A surface built mostly of loops, with acidic and basic side chains side by side, poses a problem of compensation: every polar group that a binder covers gives up water and needs a partner in return. Here that surface belongs to a PD-(D/E)XK nuclease family transposase from Sphingobacterium, or possibly one domain of it, and the binder is an antibody Fv. All structures and binding effects are computed, and only experiment could confirm them.

Target sequence: MKLHCVGSGGEVFLVELKLQNQDFFFDRAVSYTSRTISRLAKKGKEGNDYELPPIYFVAVLGFRLDISNREKHYYNGKIIDELDQEVLYPKLSYRLLLLPNFNKSKTELPTIMDQWMYLMKHLDEIEELPNYLDKRIFSRMFHPRVCF

Starting antibody: VH: EVKLHQSGAELVNPGASVKISCKAPGYPILYITIEWVKQRPGHGLEWIGEIAPYRGKTNYNEKFKDKATFTADTSSNTAYMQLSSLTSDDSAVYYCAKINYNYWGQGTTVTVSS VL: DIELTQSPSSMYASLGERVTITCKASQDISYNINWFQQKPGKSPKTLIYHAKNLQDGVPSRFSGSGSGQDYSLIISSLEFEDMGIYYCLQDVSLPLTFGGGTKLELK

Computed backbone of the complex, before any changes:
């Protein structure tokens, strides 16, 4: 499932839910975001400048990535300077939510992200909660205004 | 179909070492975690450990920490497991695998002579 | 270490029969379980990963279910080619551990 959402500040969210293995996942993600960036730059929002909105690629994965640490369920990838680890360009980020690595119990969910990841991973056990709650938790976590 | 290809069967003396290769001709090993698995009759399957070359990480089952050593050569796209100080208990079929992608090597039989 | 208790250790079944193999973990493994099939003289073949995800190329008669500590592999209608040994594996924590196996034979 793929969603293209726009936040209240013009932020672009490219949201992908992938439960099954996908070869070359990172290559595909970079390709997808690059095409989106190209379309946004070509249209020019209020003129011909090359200014981009903040762009967030968000993937929720039901499979383990080759590069992942088994203990790490959330990655926030940004363009950084390797020498000092400072963010070089803040308007592009890749956020990965790895369900196989999310192993917190029901009592260990302090954040909205934790609650949402628990819900997504435990759908069969959470049947007492209506499906509309999982959509509301998603909306609060990413704050999208419009999704296409 | 991409598969892992292992080196051939080994007949070795007790106390010797053996190095098993695992080649991934259609898939760069730099970007994958390779699992190593031991199978003996009557003992089922045992996880020896794993190597993740991109992260420079190895994880060993404590049972095999002093027995097995993992390396990888990205220029030849080959992962290796060395077994040292071989005994009869080391006689087994050894697999390399990328378990979640159904990439299993064909197995390498190691026989330690008595 | 997390122990996986696989049941039954062996069984006979008829073609077309529904077969269920169970795997019980010594602690909650949160869907981090994989299922494998091994035929004589062959390497294992991944059937199911992360409890219920069917590996590409695996027939749809195979499915996985369960949660917490209790997981099952299900063959909805047994085929002749399904004979062999089945293993479960947990990958929630190191060391990774396998179940003892289930030998499935034609009745």
């Amino acid at each position: 499932m793929k969603l293209h959402c726009v936040g209240s500040g013009g932020e672009v969210f490219l949201v992908e839910l992938k439960l099954q293995n996908q070869d070359f996942f990172f290559d595909r993600a970079v390709s997808y975001t690059s095409r989106t960036i190209s379309r946004l730059a070509k249209k020019g929002k209020e003129g011909n400048d090359y200014e981009l909105p903040p762009i967030y690629f968000v993937a929720v994965l039901g499979f383990r990535l080759d590069i992942s640490n088994r203990e790490k369920h959330y990655y926030n990838g940004k363009i950084i300077d390797e020498l000092d680890q400072e963010v070089l360009y803040p308007k592009l980020s890749y956020r990965l939510l790895l369900l196989p690595n999310f192993n917190k119990s029901k009592t260990e969910l302090p954040t909205i992200m934790d609650q949402w990841m628990y819900l997504m991973k435990h759908l069969d056990e959470i049947e007492e909660l209506p499906n509309y709650l999982d959509k509301r938790i998603f909306s609060r976590m990413f704050h999208p205004r419009v999704c296409f | 179909e991409v598969k892992l290809h292992q080196s051939g069967a080994e007949l070795v003396n007790p106390g010797a070492s053996v190095k098993i290769s695992c080649k991934a001709p259609g898939y760069p090993i730099l970007y994958i975690t390779i699992e190593w698995v031991k199978q003996r009759p009557g003992h089922g399957l045992e996880w020896i450990g794993e190597i993740a070359p991109y992260r420079g990480k190895t994880n060993y089952n404590e049972k095999f920490k002093d027995k097995a050593t993992f390396t990888a050569d990205t220029s030849s796209n080959t992962a290796y497991m060395q077994l040292s100080s071989l005994t009869s208990d080391d006689s087994a079929v050894y697999y390399c695998a990328k378990i979640n992608y159904n990439y299993w090597g064909q197995g390498t039989t190691v026989t330690v002579s008595s | 270490d997390i122990e996986l208790t696989q049941s039954p250790s062996s069984m006979y079944a008829s073609l077309g029969e529904r077969v269920t193999i169970t795997c019980k973990a010594s602690q909650d493994i949160s869907y981090n379980i994989n299922w494998f099939q091994q035929k004589p003289g062959k390497s294992p073949k991944t059937l199911i990963y992360h409890a219920k995800n069917l590996q590409d190329g695996v027939p749809s008669r195979f499915s996985g279910s369960g949660s917490g500590q209790d997981y099952s592999l299900i063959i909805s209608s047994l085929e002749f080619e399904d004979m062999g040994i089945y293993y479960c594996l947990q990958d929630v924590s190191l060391p990774l551990t396998f179940g003892g196996g289930t030998k499935l034979e034609l009745k």

Numbering runs sequentially along each chain. Antibody residues are marked heavy or light; all others are the target's.

## Trial 1: Heavy 52

The change is heavy Ala52 to Gln, in CDR-H2. The starting design has no reliable pose, so the alanine's contacts are unknown. The variant probably binds the target better, and it is carried forward. The glutamine hydrogen bonds to the backbone of Asp66 and Ser68. Its amide plausibly anchors this loop through groups that a methyl cannot satisfy.

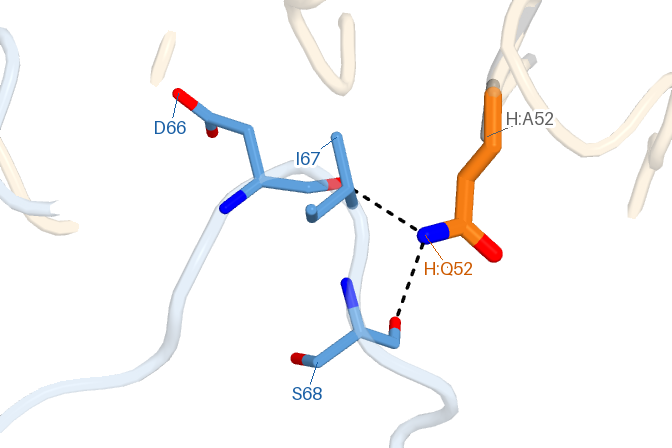
Heavy Ala52 to Gln, with the old side chain gray, the new one orange and target Asp66, Ile67 and Ser68 blue. The close-ups each come from a single predicted structure, whose polar contacts are dashed; the description keeps to bonds found in a majority of the models.

## Trial 2: Heavy 99 and light 31

Heavy Ile99 to Leu comes with light Tyr31 to Leu. The isoleucine, in CDR-H3, has no stable contact; the tyrosine, in CDR-L1, lies against Lys121 and His122 and hydrogen bonds to Glu125. Predicted affinity rises sharply, and both changes are kept. Heavy Leu99 meets Arg64 and Asp66, heavy Asn100 gains a bond to the Arg64 backbone, and light Leu31 retains the packing without the Glu125 bond. CDR-H3 may be better seated, though neither change can be credited alone.

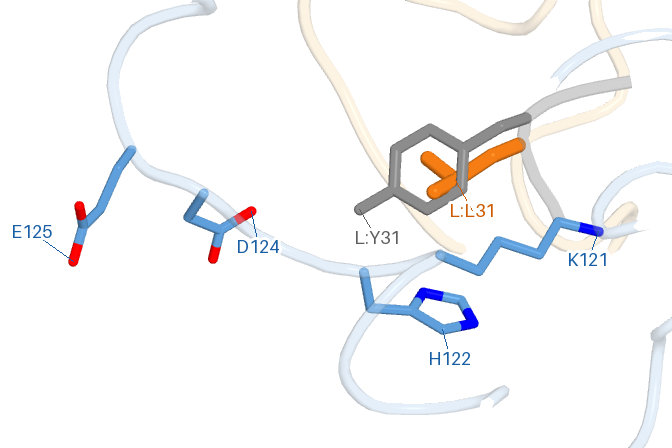
Light Tyr31 to Leu, with target Lys121, His122, Asp124 and Glu125.

## Trial 3: Heavy 32, light 52 and 54

The changes are heavy Ile32 to Leu, light Lys52 to Leu and light Leu54 to Val. The old residues respectively pack against Asp66, form a salt bridge with Asp124 and graze Gln20. Together the changes greatly weaken predicted binding and are discarded. Heavy Leu32 only brushes Asp66, light Leu52 rests on Asp124 without balancing its charge, and light Val54 has no lasting contact. Heavy Leu99 also loses its packing, so the cost may be spread over several sites.

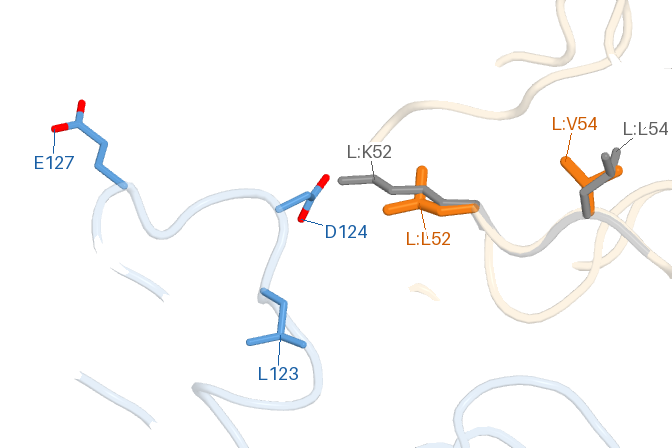
Light Lys52 to Leu and Leu54 to Val, with target Leu123, Asp124 and Glu127.

## Trial 4: Heavy 99 and 100

Heavy Leu99 to Lys and heavy Asn100 to Leu alter adjacent CDR-H3 residues. The leucine packs against Arg64 and Asp66; the asparagine touches Arg64 and bonds to its backbone. The modelled interface is far poorer than that of the best design so far, which stands. No dependable pose emerges. A positive charge beside Arg64 and the loss of the amide are both plausible causes.

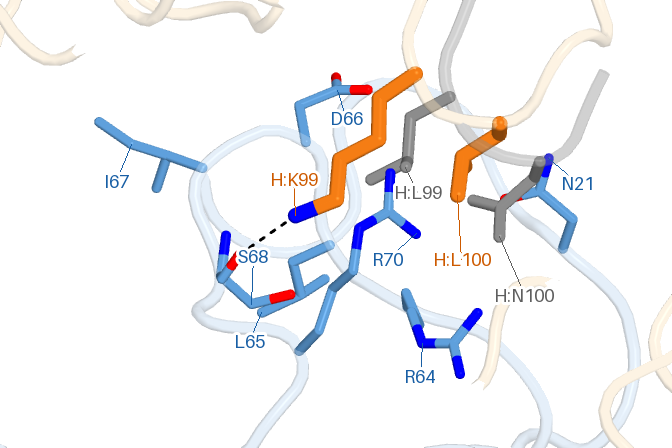
Heavy Leu99 to Lys and Asn100 to Leu, with target residues including Arg64, Asp66 and Arg70.

## Trial 5: Heavy 100 and light 92

Heavy Asn100 to Thr replaces the same partner of the Arg64 backbone, while light Val92 to Leu enlarges a CDR-L3 residue touching Asn103. The prediction is much reduced binding, and neither change is kept. The pose is again uncertain. Threonine may be too short to reproduce the hydrogen bond, or leucine may crowd Asn103.

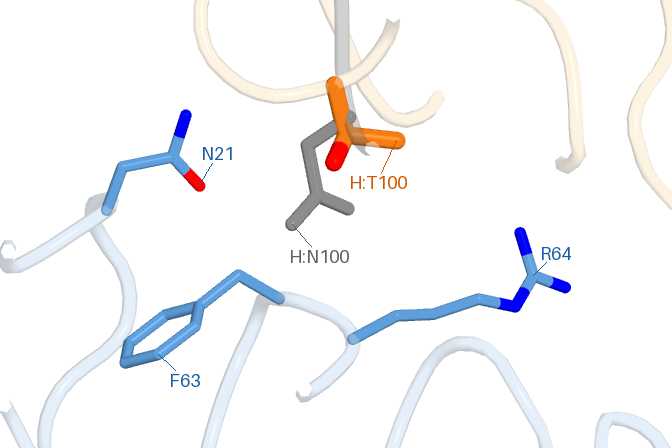
Heavy Asn100 to Thr, with target Asn21, Phe63 and Arg64.

## Trial 6: Heavy 52

Heavy Gln52 to Phe replaces an amide bonded to the Ser68 backbone. The computed result is a loss, so glutamine stays. The ring lies across Asp66, Ile67 and Ser68, while heavy Ile32 and Tyr54 lose their packing. Covering a polar backbone apparently does not repay the lost bond and disturbed neighbors.

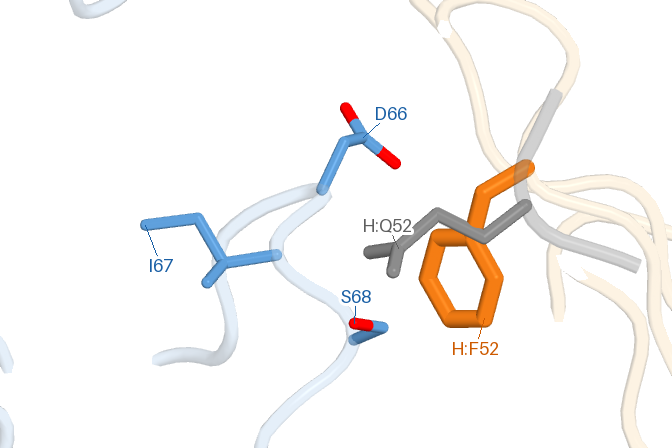
Heavy Gln52 to Phe, with target Asp66, Ile67 and Ser68.

## Trial 7: Heavy 98, light 52 and 94

This trial combines heavy Lys98 to Tyr, light Lys52 to Gln and light Leu94 to Glu. The lysines form salt bridges with Asp66 and Asp124 respectively, and the leucine lies against Arg70. The variant is predicted to bind far worse and is set aside. It has no reliable pose. Removing two salt bridges may be responsible, but the three changes cannot be separated.

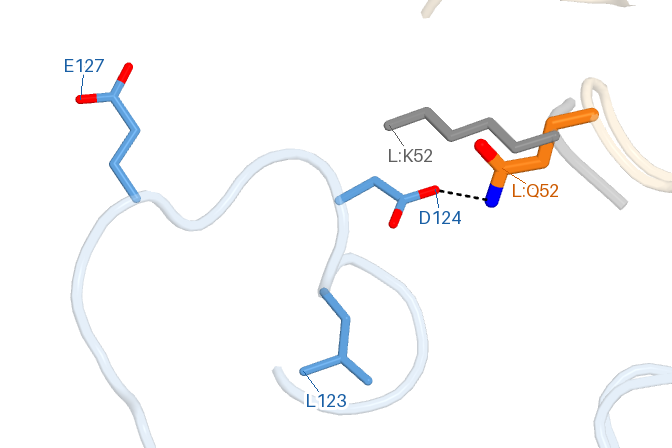
Light Lys52 to Gln, with target Leu123, Asp124 and Glu127.

## Trial 8: Heavy 52

Heavy Gln52 to Ala returns the starting residue in place of the amide bonded to the Ser68 backbone. Predicted affinity falls steeply, and glutamine is retained. Alanine makes no lasting contact, and heavy Leu99 slips off Arg64. With phenylalanine costing less than alanine, this position seems to need reach first and hydrogen bonding as well.

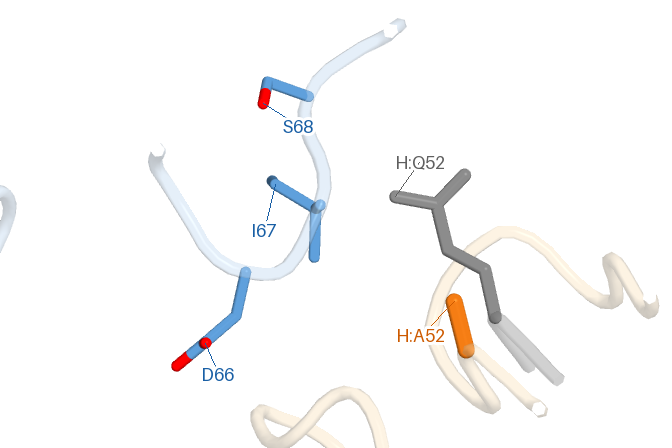
Heavy Gln52 to Ala, with target Asp66, Ile67 and Ser68.

## Trial 9: Heavy 99, light 30 and 96

Heavy Leu99 to Trp joins light Ser30 to Glu and light Leu96 to Glu. The heavy leucine touches Arg64 and Asp66, the serine touches Asn103 and bonds to Lys121, and the light leucine packs against Arg70. The changes leave predicted binding about the same and are not adopted. Tryptophan extends to Leu65 and Arg70, and light Glu96 forms a salt bridge with Arg70, but light Glu30 loses the side-chain bond to Lys121. Gains and losses may cancel.

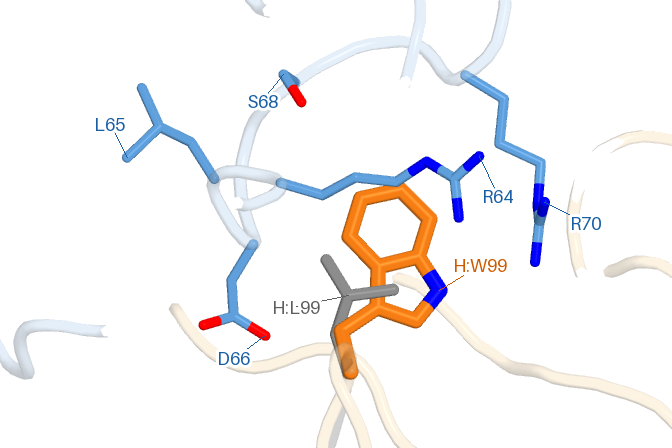
Heavy Leu99 to Trp, with target Arg64, Leu65, Asp66, Ser68 and Arg70.

## Trial 10: Heavy 35

Heavy Glu35 to Lys reverses the charge of a residue paired with Arg70. The interface is likely worse than that of the best design so far, so glutamate stays. The lysine finds no steady partner, and Arg70 also loses its salt bridge with heavy Glu50 and its packing with light Leu96. Repulsion probably dislodges the arginine from this acidic pocket.

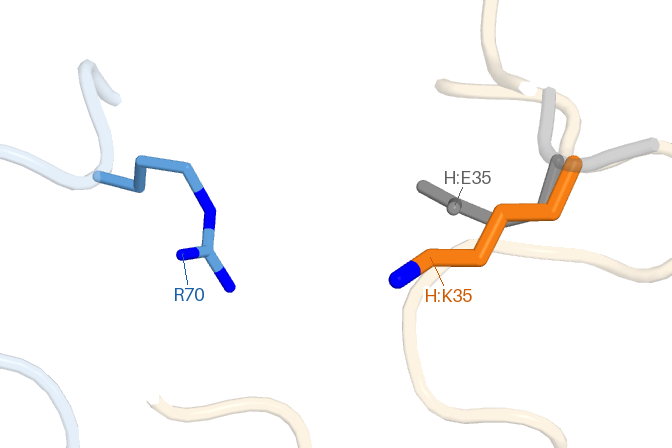
Heavy Glu35 to Lys, with target Arg70.

## Trial 11: Heavy 27 and light 30

Heavy Tyr27 to Arg comes with light Ser30 to Asp. The tyrosine, in CDR-H1, packs against Asp23 and Phe24 and bonds to Asp23; the serine contacts Asn103 and Lys121. The calculation points to much weaker binding, and both are dropped. Yet heavy Arg27 forms salt bridges with Asp23 and Asp66, and light Asp30 with Lys121. Meanwhile heavy Leu99 loses its packing and heavy Asn100 its bond to Arg64, suggesting that the new ion pairs come at CDR-H3's expense.

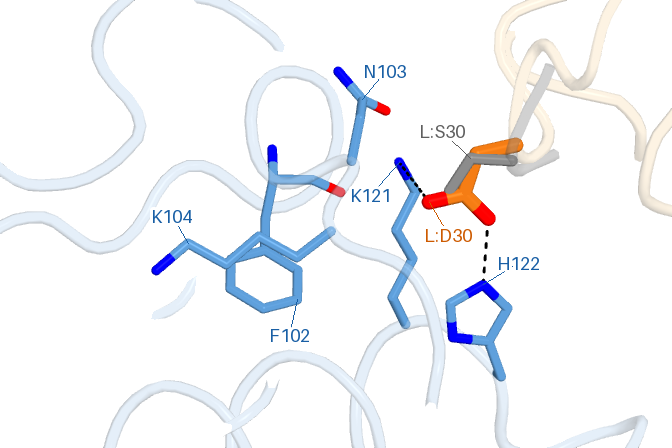
Light Ser30 to Asp, with target residues including Asn103, Lys121 and His122.

## Trial 12: Heavy 57 and 99, light 50

The changes are heavy Lys57 to Arg, heavy Leu99 to Phe and light His50 to Leu. The lysine has no stable contact, the leucine touches Arg64 and Asp66, and the histidine, in CDR-L2, rests on Pro100 and bonds to the Gly62 backbone. The predicted effect is a gain, and all three carry forward. Heavy Arg57 bonds to the Ser68 backbone and touches Asn69, heavy Phe99 spans Arg64, Asp66 and Arg70, and light Leu50 covers Gly62 and Pro100. An aromatic ring suits arginine neighbors and leucine suits proline, although their shares are unresolved.

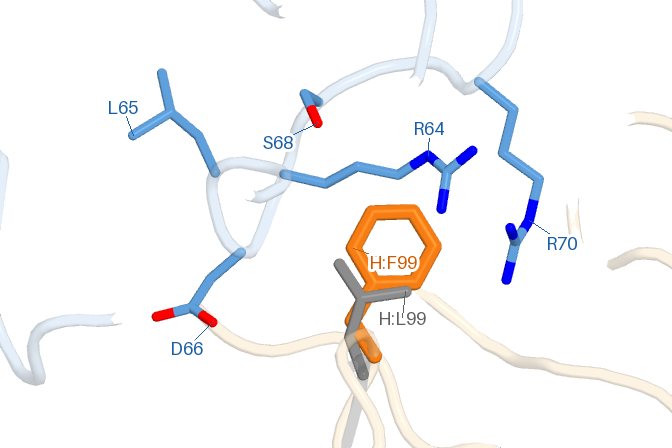
Heavy Leu99 to Phe, with target Arg64, Leu65, Asp66, Ser68 and Arg70.

## Trial 13: Light 50

Light Leu50 to Met alters the side chain covering Gly62 and Pro100. The variant probably binds about equally well, and leucine remains. Methionine keeps Pro100 and trades Gly62 for Lys121, suggesting that this patch accepts nonpolar chains of differing shape.

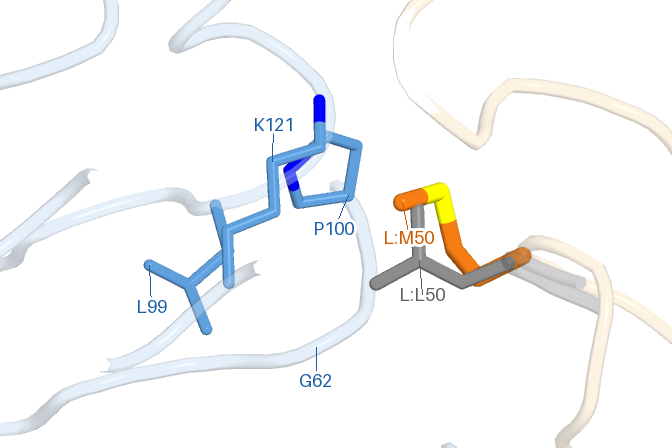
Light Leu50 to Met, with target Gly62, Leu99, Pro100 and Lys121.

## Trial 14: Heavy 57

Heavy Arg57 to Lys restores the original residue where arginine contacts Ser68 and Asn69. Predicted affinity stays about the same, and arginine is left in place. Lysine holds neither contact, so they appear dispensable. The gain in trial 12 more likely comes from heavy Phe99, light Leu50 or both.

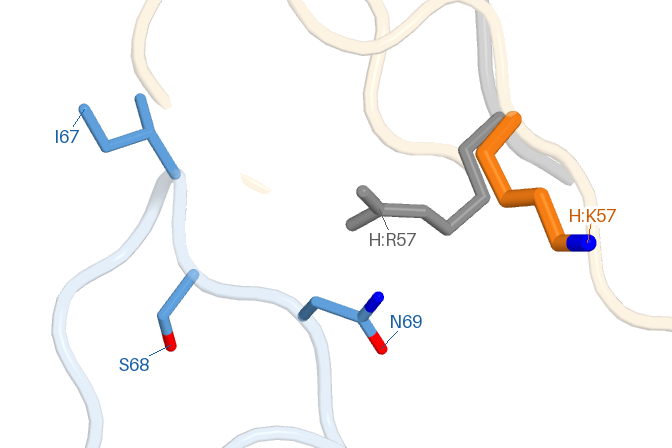
Heavy Arg57 to Lys, with target Ile67, Ser68 and Asn69.

## Trial 15: Heavy 99

Heavy Phe99 to Trp enlarges the ring lying against Arg64, Asp66 and Arg70. This greatly weakens predicted binding, and phenylalanine stays. Tryptophan makes no stable contact, heavy Asn100 leaves Arg64, and heavy Thr33 loses its backbone pairing with Asp66. Since tryptophan is accommodated in trial 9, its fit probably depends on the surrounding residues rather than on size alone.

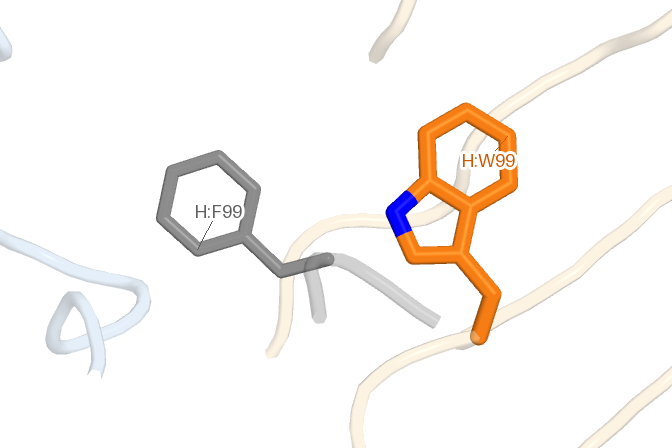
Heavy Phe99 to Trp, with the old binder laid onto the new pose and no target residue close enough to draw.

## Trial 16: Heavy 100 and light 50

Heavy Asn100 to Phe replaces the amide bonded to the Arg64 backbone, and light Leu50 to Glu puts a charge beside Gly62 and Pro100. The modelled interface is much worse than that of the best design so far, and neither change survives. Light Glu50 forms a salt bridge with Arg64, but heavy Phe100 bonds only to Asn21, through its backbone, and heavy Phe99 loses Arg64 and Asp66. Again, a new ion pair seems unable to offset a displaced CDR-H3.

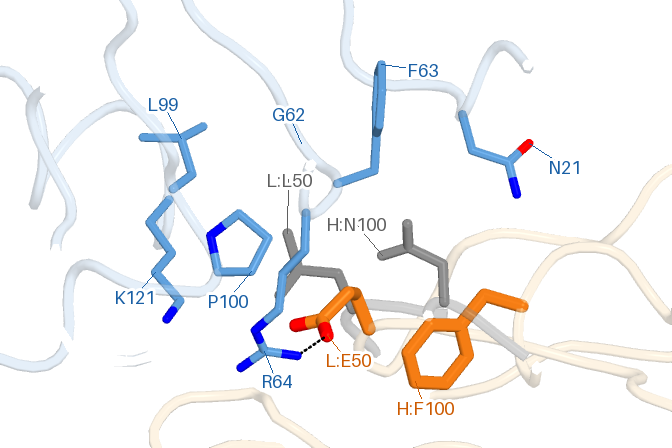
Light Leu50 to Glu and heavy Asn100 to Phe, with target residues including Asn21, Gly62, Arg64 and Pro100.

## Trial 17: Heavy 27 and 57, light 96

Heavy Tyr27 to Lys accompanies heavy Arg57 to Met and light Leu96 to His. The tyrosine now touches Phe24 and bonds to Asp66, the arginine contacts Ser68 and Asn69, and the leucine packs against Arg70. Predicted binding is far weaker, and the set is discarded. No trustworthy pose remains to explain why, though the dispensable contacts of heavy Arg57 make the other two changes likelier causes.

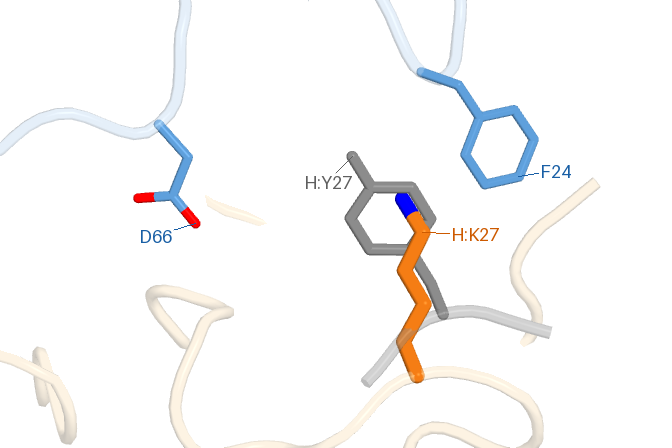
Heavy Tyr27 to Lys, with target Phe24 and Asp66.

## What the predictions favor

The best design overall comes from trial 12 and carries heavy Gln52, Arg57 and Phe99 with light Leu31 and Leu50. It is predicted to bind far better than the start, with a moderately confident interface.

Final antibody: VH: EVKLHQSGAELVNPGASVKISCKAPGYPILYITIEWVKQRPGHGLEWIGEIQPYRGRTNYNEKFKDKATFTADTSSNTAYMQLSSLTSDDSAVYYCAKFNYNYWGQGTTVTVSS VL: DIELTQSPSSMYASLGERVTITCKASQDISLNINWFQQKPGKSPKTLIYLAKNLQDGVPSRFSGSGSGQDYSLIISSLEFEDMGIYYCLQDVSLPLTFGGGTKLELK

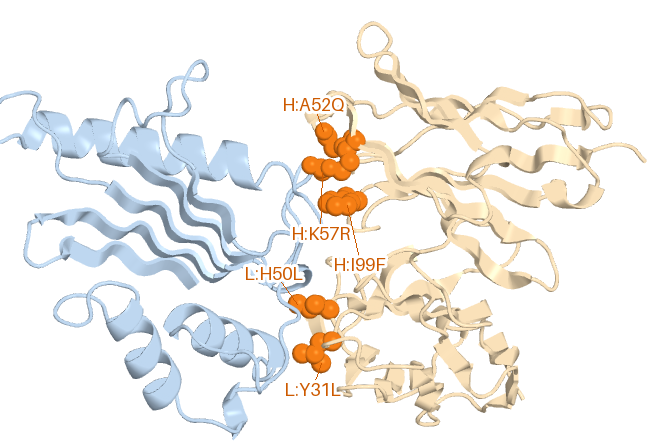
The final complex, with the target pale blue, the binder pale orange and side chains that differ from the start as orange spheres.

The predictions favor a binder centered on the loop from Arg64 to Arg70. Its charges need partners: light Asp91 for Arg64, heavy Lys98 for Asp66, and heavy Glu35 and Glu50 for Arg70. Its backbone takes hydrogen bonds from small polar residues, heavy Thr33 and Asn100. Heavy 52 does best with glutamine, which lies against Ile67 in the final model, and heavy 99 suits leucine or phenylalanine. Toward the edges, leucine or methionine at light 50 covers Pro100, light Leu31 packs against Lys121 and His122, and heavy 57 accepts arginine or lysine.

The predictions argue against a positive charge at heavy 35, alanine or phenylalanine at heavy 52, and tryptophan at heavy 99 in the final setting. Every replacement of heavy Asn100 or Tyr27 also fares much worse, although always alongside other changes. Above all, they disfavor adding salt bridges at the cost of CDR-H3's fit against Arg64 and Asp66.